The target was a bacterial WYL domain-containing protein, or possibly one domain of it, and the binder was an antibody Fv. The site in question was a stretch of strands and their neighboring loops.

Target sequence: MLEHIQEKISVITKYDKTTNSVMPVKIRWQGRDYMMKKLAYYHKIRQGRVIQHIFHVTDGNLDFRLRMDSDLLSWTLEEVTDGTPT

Starting antibody: VH: QVQLVQSGAEVKKPGSSVKVSCKASGGTDDGFNISWVRQAPGQGLEWMGGIQRGFGITNYAQKFQGRVTITADESSAYMELSSLRSEDTAVYYCATNEYPSLREALWYWGQGTLVTVSS VL: DIQMTQSPSTLSASVGDRVTITCRASQNIYKILAWYQQKPGKAPNLLIYKASKLLTGVPSRFSGSGSGTEFTLTISSLQPDDLATYYCQQFNEDETFGQGTKVEVK

Here is the predicted structure of the unmutated complex.
């Protein structure tokens, strides 16, 4: 299963000063909360003057691709998958 | 699709250090996570540590904490093991996940680097 | 530290036999587990990820199952090409391996 989404979501993050890193730890999507167990991958994409931060996180059952806009500080859920190859 | 090419075999004396390199090619430019795995002669696979390139976060197996250092640049990762002993004689592999998938596993493996520690 | 205990250490079977290899995690790893095949002198090859997802190109006689702390790799009908050592690996916390299972032809 792979779902392409473009939906703004609520996200709780943690910042760790020792690693200077950010991890989404909880998201709310479709009225349900998902607790993230692992940040699998992080990278940045430049769109004009704005940096989009891309987080690949998992709750252990589903994988989520999240995008954070550095100017608006808004979070968008872009993809949800169960890890099945496409 | 992703190819990992490691540096050549090395012979080292006890107490010295070794640095093995791992060059990635053929994947995306966004980066990838690199894990280091070793295998002593006749033994099983042993995870040593890894690096998450995005934030530069490293994780080390407790057994190697303090002796191993993993670093990376744009195309390569490096594993340095210090205070070498004869039991560190092994084949050292680098391996990575298929990007951009969150399919956690070591999809691509380097060819291995034999490190021999002898007097 | 999550410890992975793999059994048996060595398994002798005939061609055509059903072979089952078990991995037990010391704590819940959900489904964050992979299986590898390794032949002598070669790097390991990935067979299964996320406990049960078969990699494209891996023969369908291979299957994986389990979640939580108990996982199995099954070969439904052993072939000569399947003689190898098999490893499980968890990715929930660090990336620890089981000790391996060597599969031999009786």
């Amino acid at each position: 299963m792979l779902e392409h989404i473009q939906e703004k979501i609520s996200v709780i993050t943690k910042y760790d000063k020792t690693t200077n890193s950010v991890m989404p730890v909880k998201i709310r999507w479709q009225g349900r909360d998902y607790m993230m167990k692992k940040l699998a991958y992080y990278h940045k994409i430049r769109q004009g003057r704005v940096i989009q931060h891309i987080f690949h996180v998992t709750d252990g059952n589903l994988d989520f691709r999240l995008r954070m806009d550095s100017d608006l500080l808004s979070w968008t859920l872009e993809e949800v998958t169960d890890g099945t190859p496409t | 699709q992703v190819q990992l090419v490691q540096s050549g075999a090395e012979v080292k004396k006890p107490g010295s250090s070794v640095k093995v390199s791992c060059k990635a090619s053929g994947g995306t430019d966004d980066g990838f996570n690199i894990s280091w795995v070793r295998q002593a002669p006749g033994q099983g696979l042993e995870w040593m540590g890894g690096i998450q390139r995005g934030f530069g976060i490293t994780n080390y197996a407790q057994k190697f904490q303090g002796r191993v250092t993993i670093t990376a640049d744009e195309s390569s990762a490096y594993m340095e093991l210090s205070s070498l002993r004869s039991e560190d004689t092994a084949v050292y592999y680098c391996a990575t996940n298929e990007y951009p998938s969150l399919r956690e596993a070591l999809w691509y493996w380097g060819q291995g680097t034999l490190v021999t520690v002898s007097s | 530290d999550i410890q992975m205990t793999q059994s048996p250490s060595t398994l002798s079977a005939s061609v055509g036999d059903r072979v089952t290899i078990t991995c037990r995690a010391s704590q819940n790893i959900y489904k964050i587990l992979a299986w590898y095949q390794q032949k002598p002198g070669k790097a390991p090859n990935l067979l299964i990820y996320k406990a049960s997802k078969l990699l494209t190109g891996v023969p369908s006689r291979f299957s994986g199952s389990g979640s939580g702390t108990e996982f199995t790799l099954t070969i439904s009908s052993l072939q000569p090409d399947d003689l190898a050592t098999y490893y499980c690996q968890q990715f929930n916390e660090d990336e620890t391996f089981g000790q391996g299972t060597k599969v031999e032809v009786k």

Residues are numbered sequentially along each chain. All structures were modelled, and each change's effect on binding was judged by computation, without measurement. Every variant was made from the best design so far, called the template. The starting antibody, the first template, could not be placed reliably on the target.

## Variant 1

Heavy-chain G31K and L102A with light-chain I32V were predicted to be damaging. Neither the variant nor the template had a trustworthy binding mode, so contacts could not explain the result.

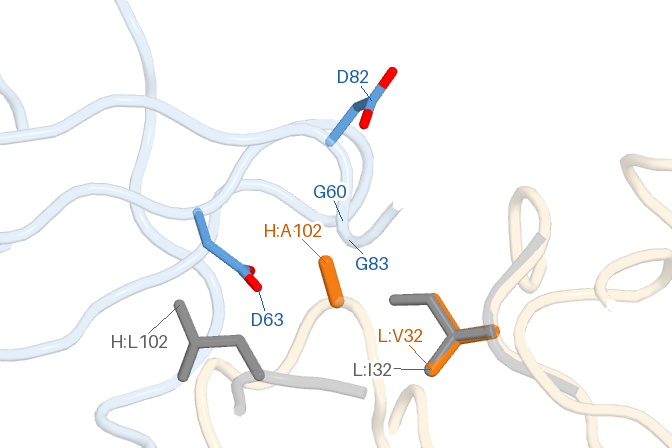
Heavy-chain L102A and light-chain I32V near target G60, D63 and D82, with the old binder overlaid on the new pose, old side chains gray, new ones orange and target residues blue. Only one of the repeated predictions is pictured each time, with dashes for its possible hydrogen bonds; the text counts only contacts that most of the models share.

## Variant 2

Heavy-chain Q52T and Y99H with light-chain I32V were inferior by the score. The antibody's position remained uncertain, and the starting design stayed the template.

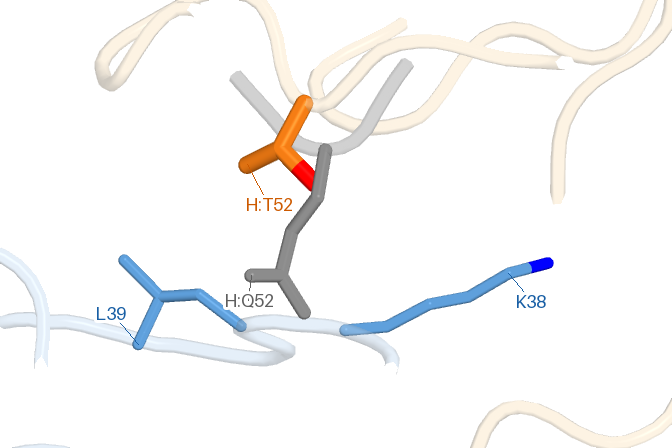
Heavy-chain Q52T near target K38 and L39, with the old binder overlaid on the new pose.

## Variant 3

Heavy-chain L102Y with light-chain Y30G and E95D raised predicted affinity and became the template. A defined interface now appeared. In CDR-H3, Y102 lay against target H56 and T81 and hydrogen-bonded to E79, which leucine's side chain cannot do. Light-chain D95 formed a salt bridge with target K38, while G30 only grazed target K37 and G60. No replacement could be credited alone.

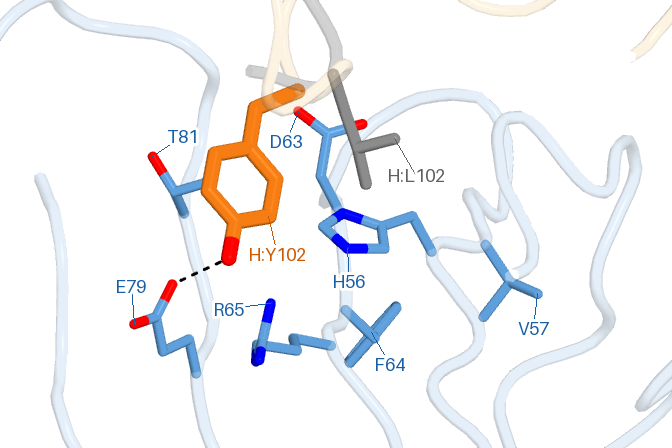
Heavy-chain L102Y among target H56, E79 and T81.

## Variant 4

Heavy-chain F55Y with light-chain K31Y and K53H was expected to hurt badly, and the model no longer settled on a binding mode. In the template, heavy-chain F55 in CDR-H2 nestled among target S21, V22, L39, Y42 and F55, a largely hydrophobic patch. Light-chain K31 hydrogen-bonded to target G60 and N61, and K53 engaged target D82 and T84. Either the added hydroxyl or the lost lysines could have mattered.

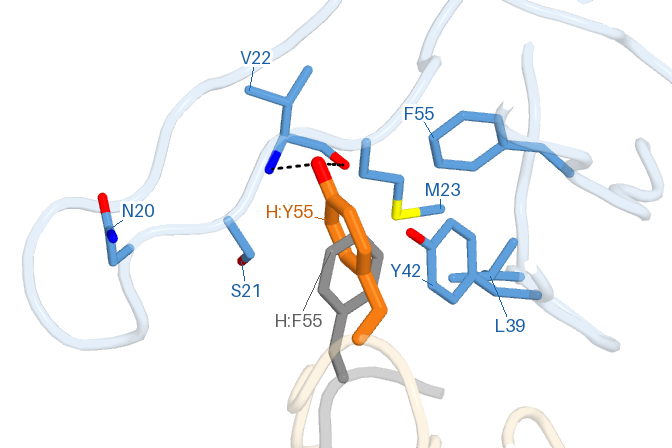
Heavy-chain F55Y beside target V22, L39, Y42 and F55.

## Variant 5

Heavy-chain F55I and Y102H were computed to be unfavorable, leaving the antibody's placement uncertain. Both residues shrank. Isoleucine may have filled the hydrophobic patch less well, and histidine may have fallen short of target E79.

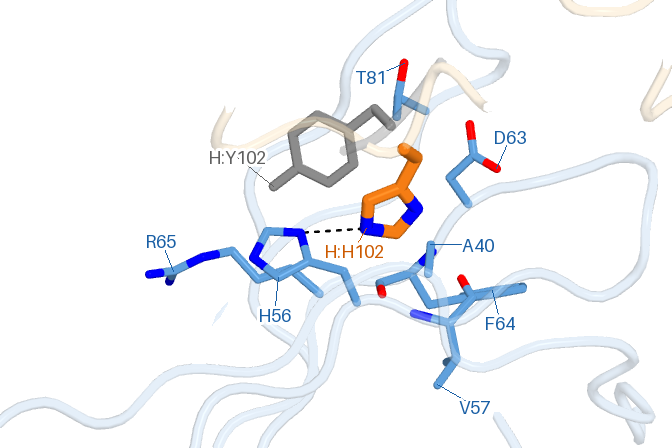
Heavy-chain Y102H near target H56, R65 and T81.

## Variant 6

Light-chain Y49M, in the framework, was predicted to be tolerated, with no clear gain, so the template stayed. Tyrosine had hydrogen-bonded to the target G83 backbone, whereas methionine made no lasting contact. Light-chain contacts with target K37 and N61 also slipped, while the heavy-chain G31 backbone gained a bond to target Y41. The tyrosine's bond appeared dispensable.

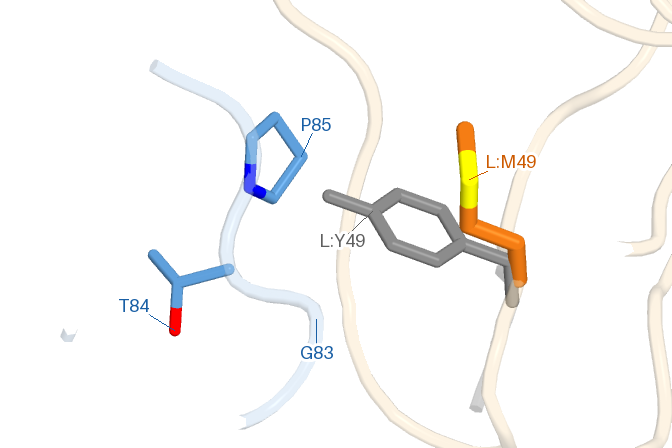
Light-chain Y49M beside target G83, T84 and P85.

## Variant 7

With heavy-chain Q52I, Y99F and S101T, predicted affinity was much lower and no reliable pose remained. Q52 had hydrogen-bonded to the target L39 backbone, Y99 had rested on target Y41, and S101 had brushed target Y41 and H56. Removing the polar groups at 52 and 99 was one possible cause.

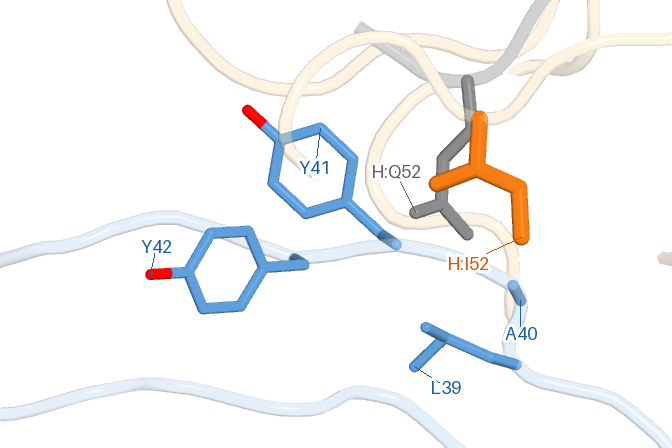
Heavy-chain Q52I near target L39, A40 and Y41.

## Variant 8

Heavy-chain P100G and light-chain I32L were predicted to be advantageous, and both were carried forward. In CDR-L1, leucine kept isoleucine's contacts with target K37 and G60 and also reached T58. Proline had made no persistent contact, while glycine lightly touched target Y41 and H56. Its flexibility may have let CDR-H3 settle, since heavy-chain E104 now also met target A40.

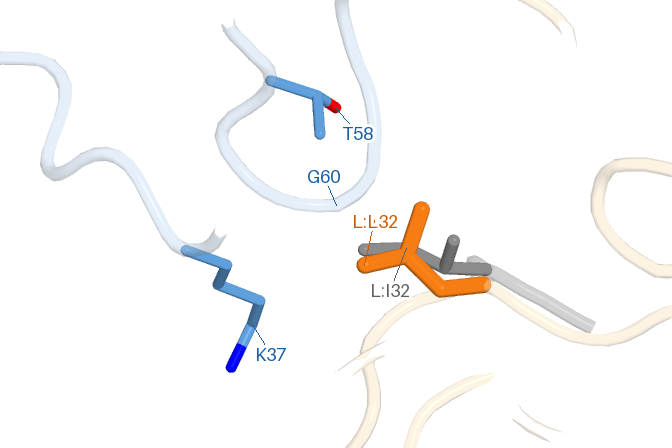
Light-chain I32L against target K37, T58 and G60.

## Variant 9

Heavy-chain F55Y and I57N with light-chain K50N were far inferior by the score. Y55 gained a hydrogen bond to the target V22 backbone but lost its packing against target V22, L39 and F55. N57 gave up isoleucine's contacts with target T19 and S21. In CDR-L2, N50 lost lysine's salt bridge to target D63 and its bond to the N61 backbone. The new hydrogen bond apparently did not make up for these losses.

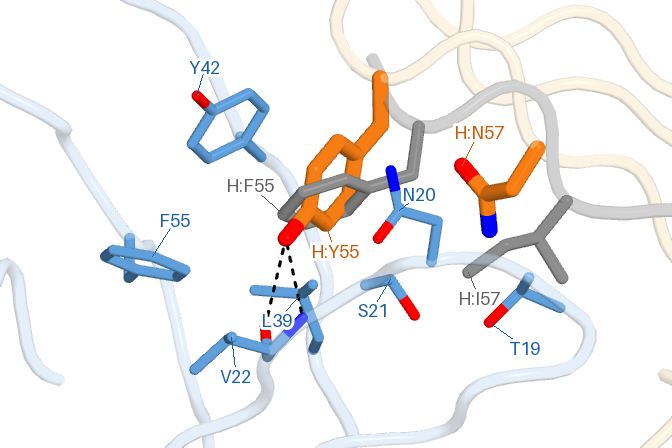
Heavy-chain F55Y and I57N near target T19, S21, V22 and L39.

## Variant 10

Heavy-chain G31L and E104D were predicted to be very damaging, and the binding mode became unresolved. G31 in CDR-H1 had skimmed target Y41, while E104 had lain against target K38 and A40 and formed a salt bridge with K38. Aspartate kept the charge but may have been too short to pack there, or leucine may have crowded position 31.

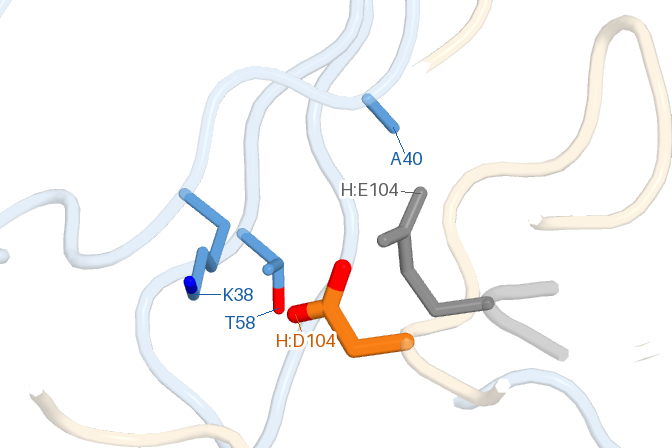
Heavy-chain E104D near target K38, A40 and T58.

## Variant 11

Heavy-chain G54T and light-chain F91S were computed to be strongly unfavorable, with no dependable pose. G54 had only grazed target Y42, and F91 had bonded to target K38 through its backbone, which serine could also do. The contacts offered little explanation, though either replacement might have reshaped its loop.

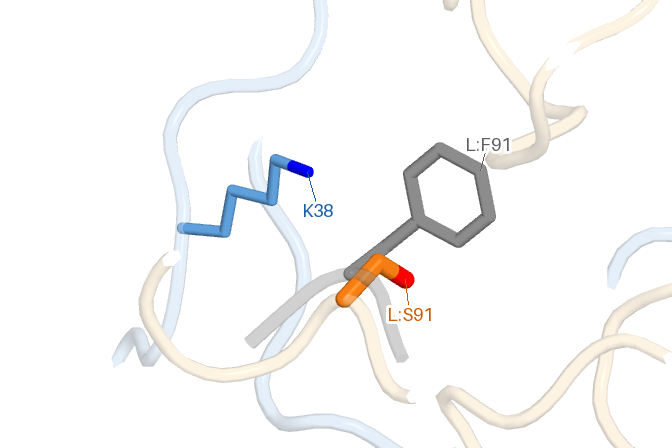
Light-chain F91S beside target K38.

## Variant 12

Heavy-chain I57S, Y99I and Y102E gave much lower predicted affinity and an uncertain placement. I57 had touched target T19 and S21, and Y99 had packed against and hydrogen-bonded to target Y41. Y102 had spread across target H56, D63, R65 and T81 while bonding to E79. Glutamate there would have brought negative charge near D63 and E79, a plausible contributor.

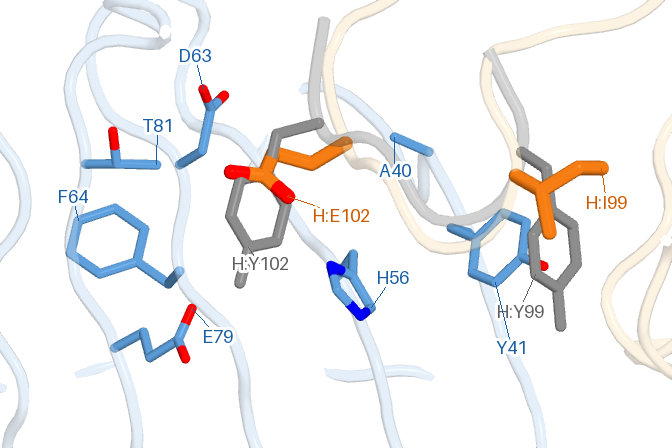
Heavy-chain Y102E and Y99I near target Y41, H56, D63 and E79.

## Variant 13

Heavy-chain E104L alone was superior by the score and became the template. Leucine gave up the salt bridge with target K38 but still lay against K38 and A40. Elsewhere, heavy-chain Y102 reached target F64 and light-chain K50 engaged target D82, while heavy-chain R103 left target G83. Lysine's hydrocarbon stem and alanine's methyl group probably suited a nonpolar partner, particularly with light-chain D95 available to pair with the charge.

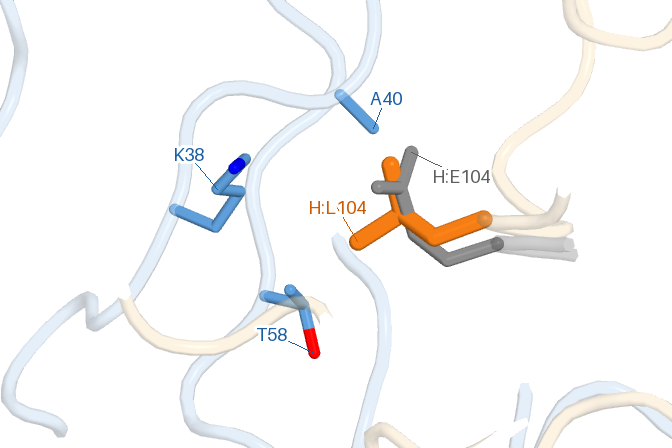
Heavy-chain E104L against target K38 and A40.

## Variant 14

Heavy-chain G31D and G100R were expected to help, and both entered the template. Each glycine had made only glancing contact. D31 now hydrogen-bonded to target Y41 through its backbone, and R100 lay along target Y41 and H43, whose rings suit arginine's flat guanidinium group. Their separate contributions were unknown.

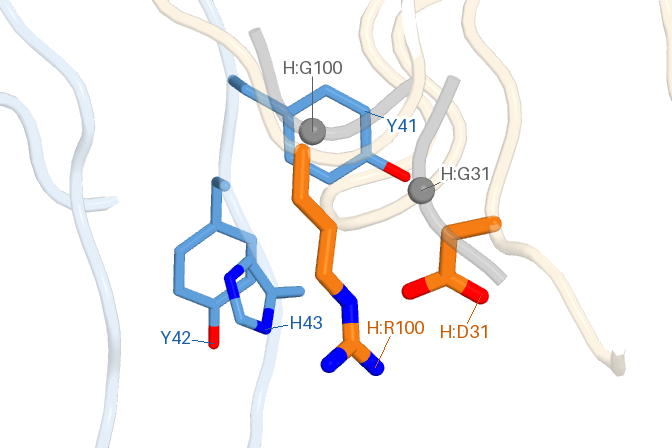
Heavy-chain G100R and G31D near target Y41 and H43.

## Variant 15

Heavy-chain D30N and R100G left predicted affinity about the same, and the template was retained. Neither residue at 30 held a contact. Glycine at 100 lost arginine's packing, while heavy-chain Q52 settled against target L39. Arginine therefore seemed optional, hinting that D31 mattered more in the previous gain, although D30N clouded the comparison.

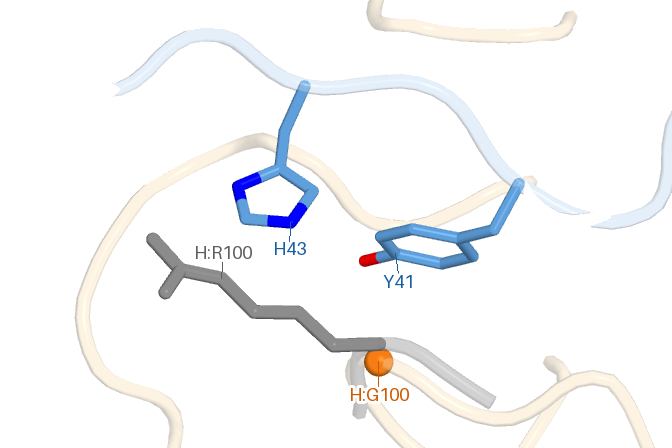
Heavy-chain R100G near target Y41 and H43.

## Variant 16

Heavy-chain Q52Y and R100G with light-chain F91S were expected to hurt severely, and the antibody could no longer be positioned reliably. Since R100G had just appeared tolerable, suspicion fell on the others. Tyrosine may have been too bulky where Q52 brushed target L39, and F91S had also featured in variant 11.

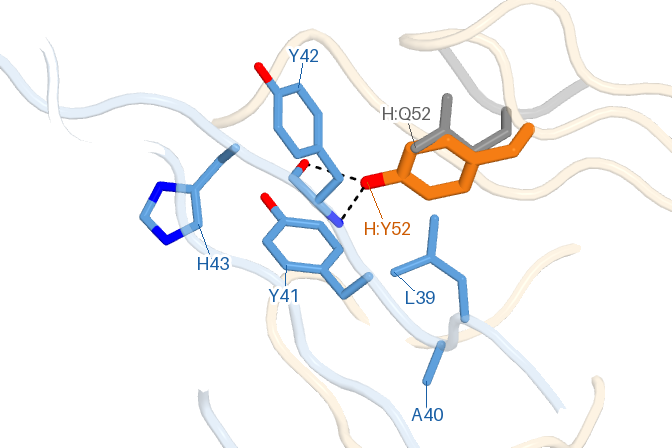
Heavy-chain Q52Y near target L39, Y41 and Y42.

## Variant 17

Light-chain K50H and K53L were computed to be highly unfavorable. H50 kept the hydrogen bonds to the target N61 and D82 backbones but lost the D63 salt bridge and the packing against D82. L53 still touched target G83 and T84 but could not hydrogen-bond to T84. Light-chain K31 also lost its bond to target N61. Removing positive charge beside this acidic region was a likely cause.

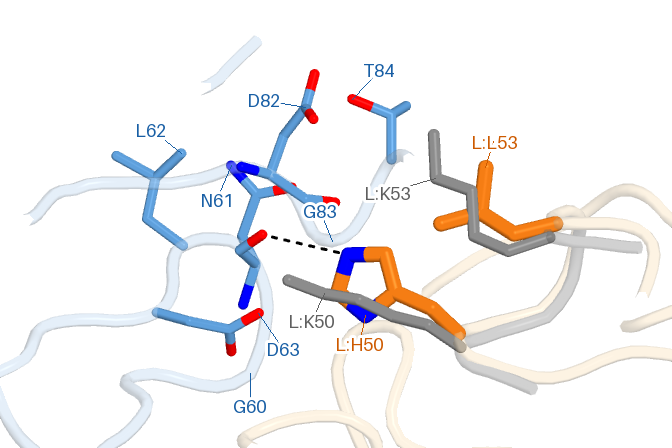
Light-chain K50H and K53L near target N61, D63, D82 and T84.

## What the predictions favored

The best design was variant 14, far superior to the start by the score and with a confidently modelled interface. It carried heavy-chain G31D, P100R, L102Y and E104L, and light-chain Y30G, I32L and E95D.

Final antibody: VH: QVQLVQSGAEVKKPGSSVKVSCKASGGTDDDFNISWVRQAPGQGLEWMGGIQRGFGITNYAQKFQGRVTITADESSAYMELSSLRSEDTAVYYCATNEYRSYRLALWYWGQGTLVTVSS VL: DIQMTQSPSTLSASVGDRVTITCRASQNIGKLLAWYQQKPGKAPNLLIYKASKLLTGVPSRFSGSGSGTEFTLTISSLQPDDLATYYCQQFNEDDTFGQGTKVEVK

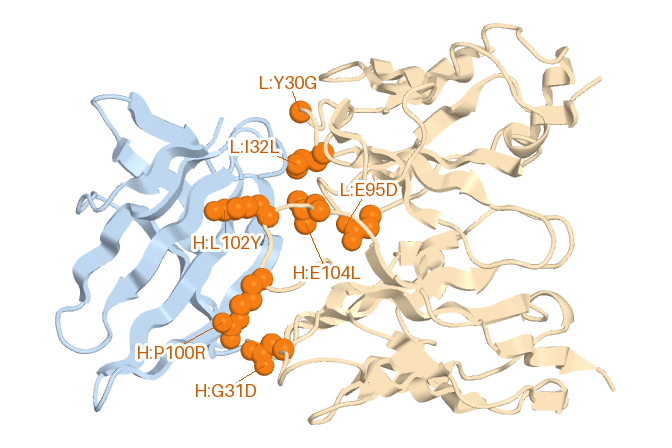
The final complex, with the target pale blue, the binder pale orange and side chains that differ from the start as orange spheres.

On the heavy chain, the predictions favored phenylalanine at 55 for the hydrophobic patch around target V22, L39 and Y42, supported by isoleucine at 57. They favored tyrosine at 102, covering target H56 and bonding to E79, and leucine at 104 against target K38 and A40. Heavy-chain D31 and N33 added hydrogen bonds to target Y41 and A40.

On the light chain, they favored leucine at 32 against target T58, aspartate at 95 for target K38, and lysines at 31, 50 and 53 facing the region around target N61, D63, D82 and T84. Light-chain 49 and heavy-chain 100 appeared more forgiving.

Most of this evidence came from combined replacements, and only E104L was isolated as a gain. With that caveat, the predictions argued against shrinking the aromatics at heavy-chain 55 and 102 or light-chain 91, trading hydrophobic packing for polar groups in CDR-H2, and removing the light-chain lysines.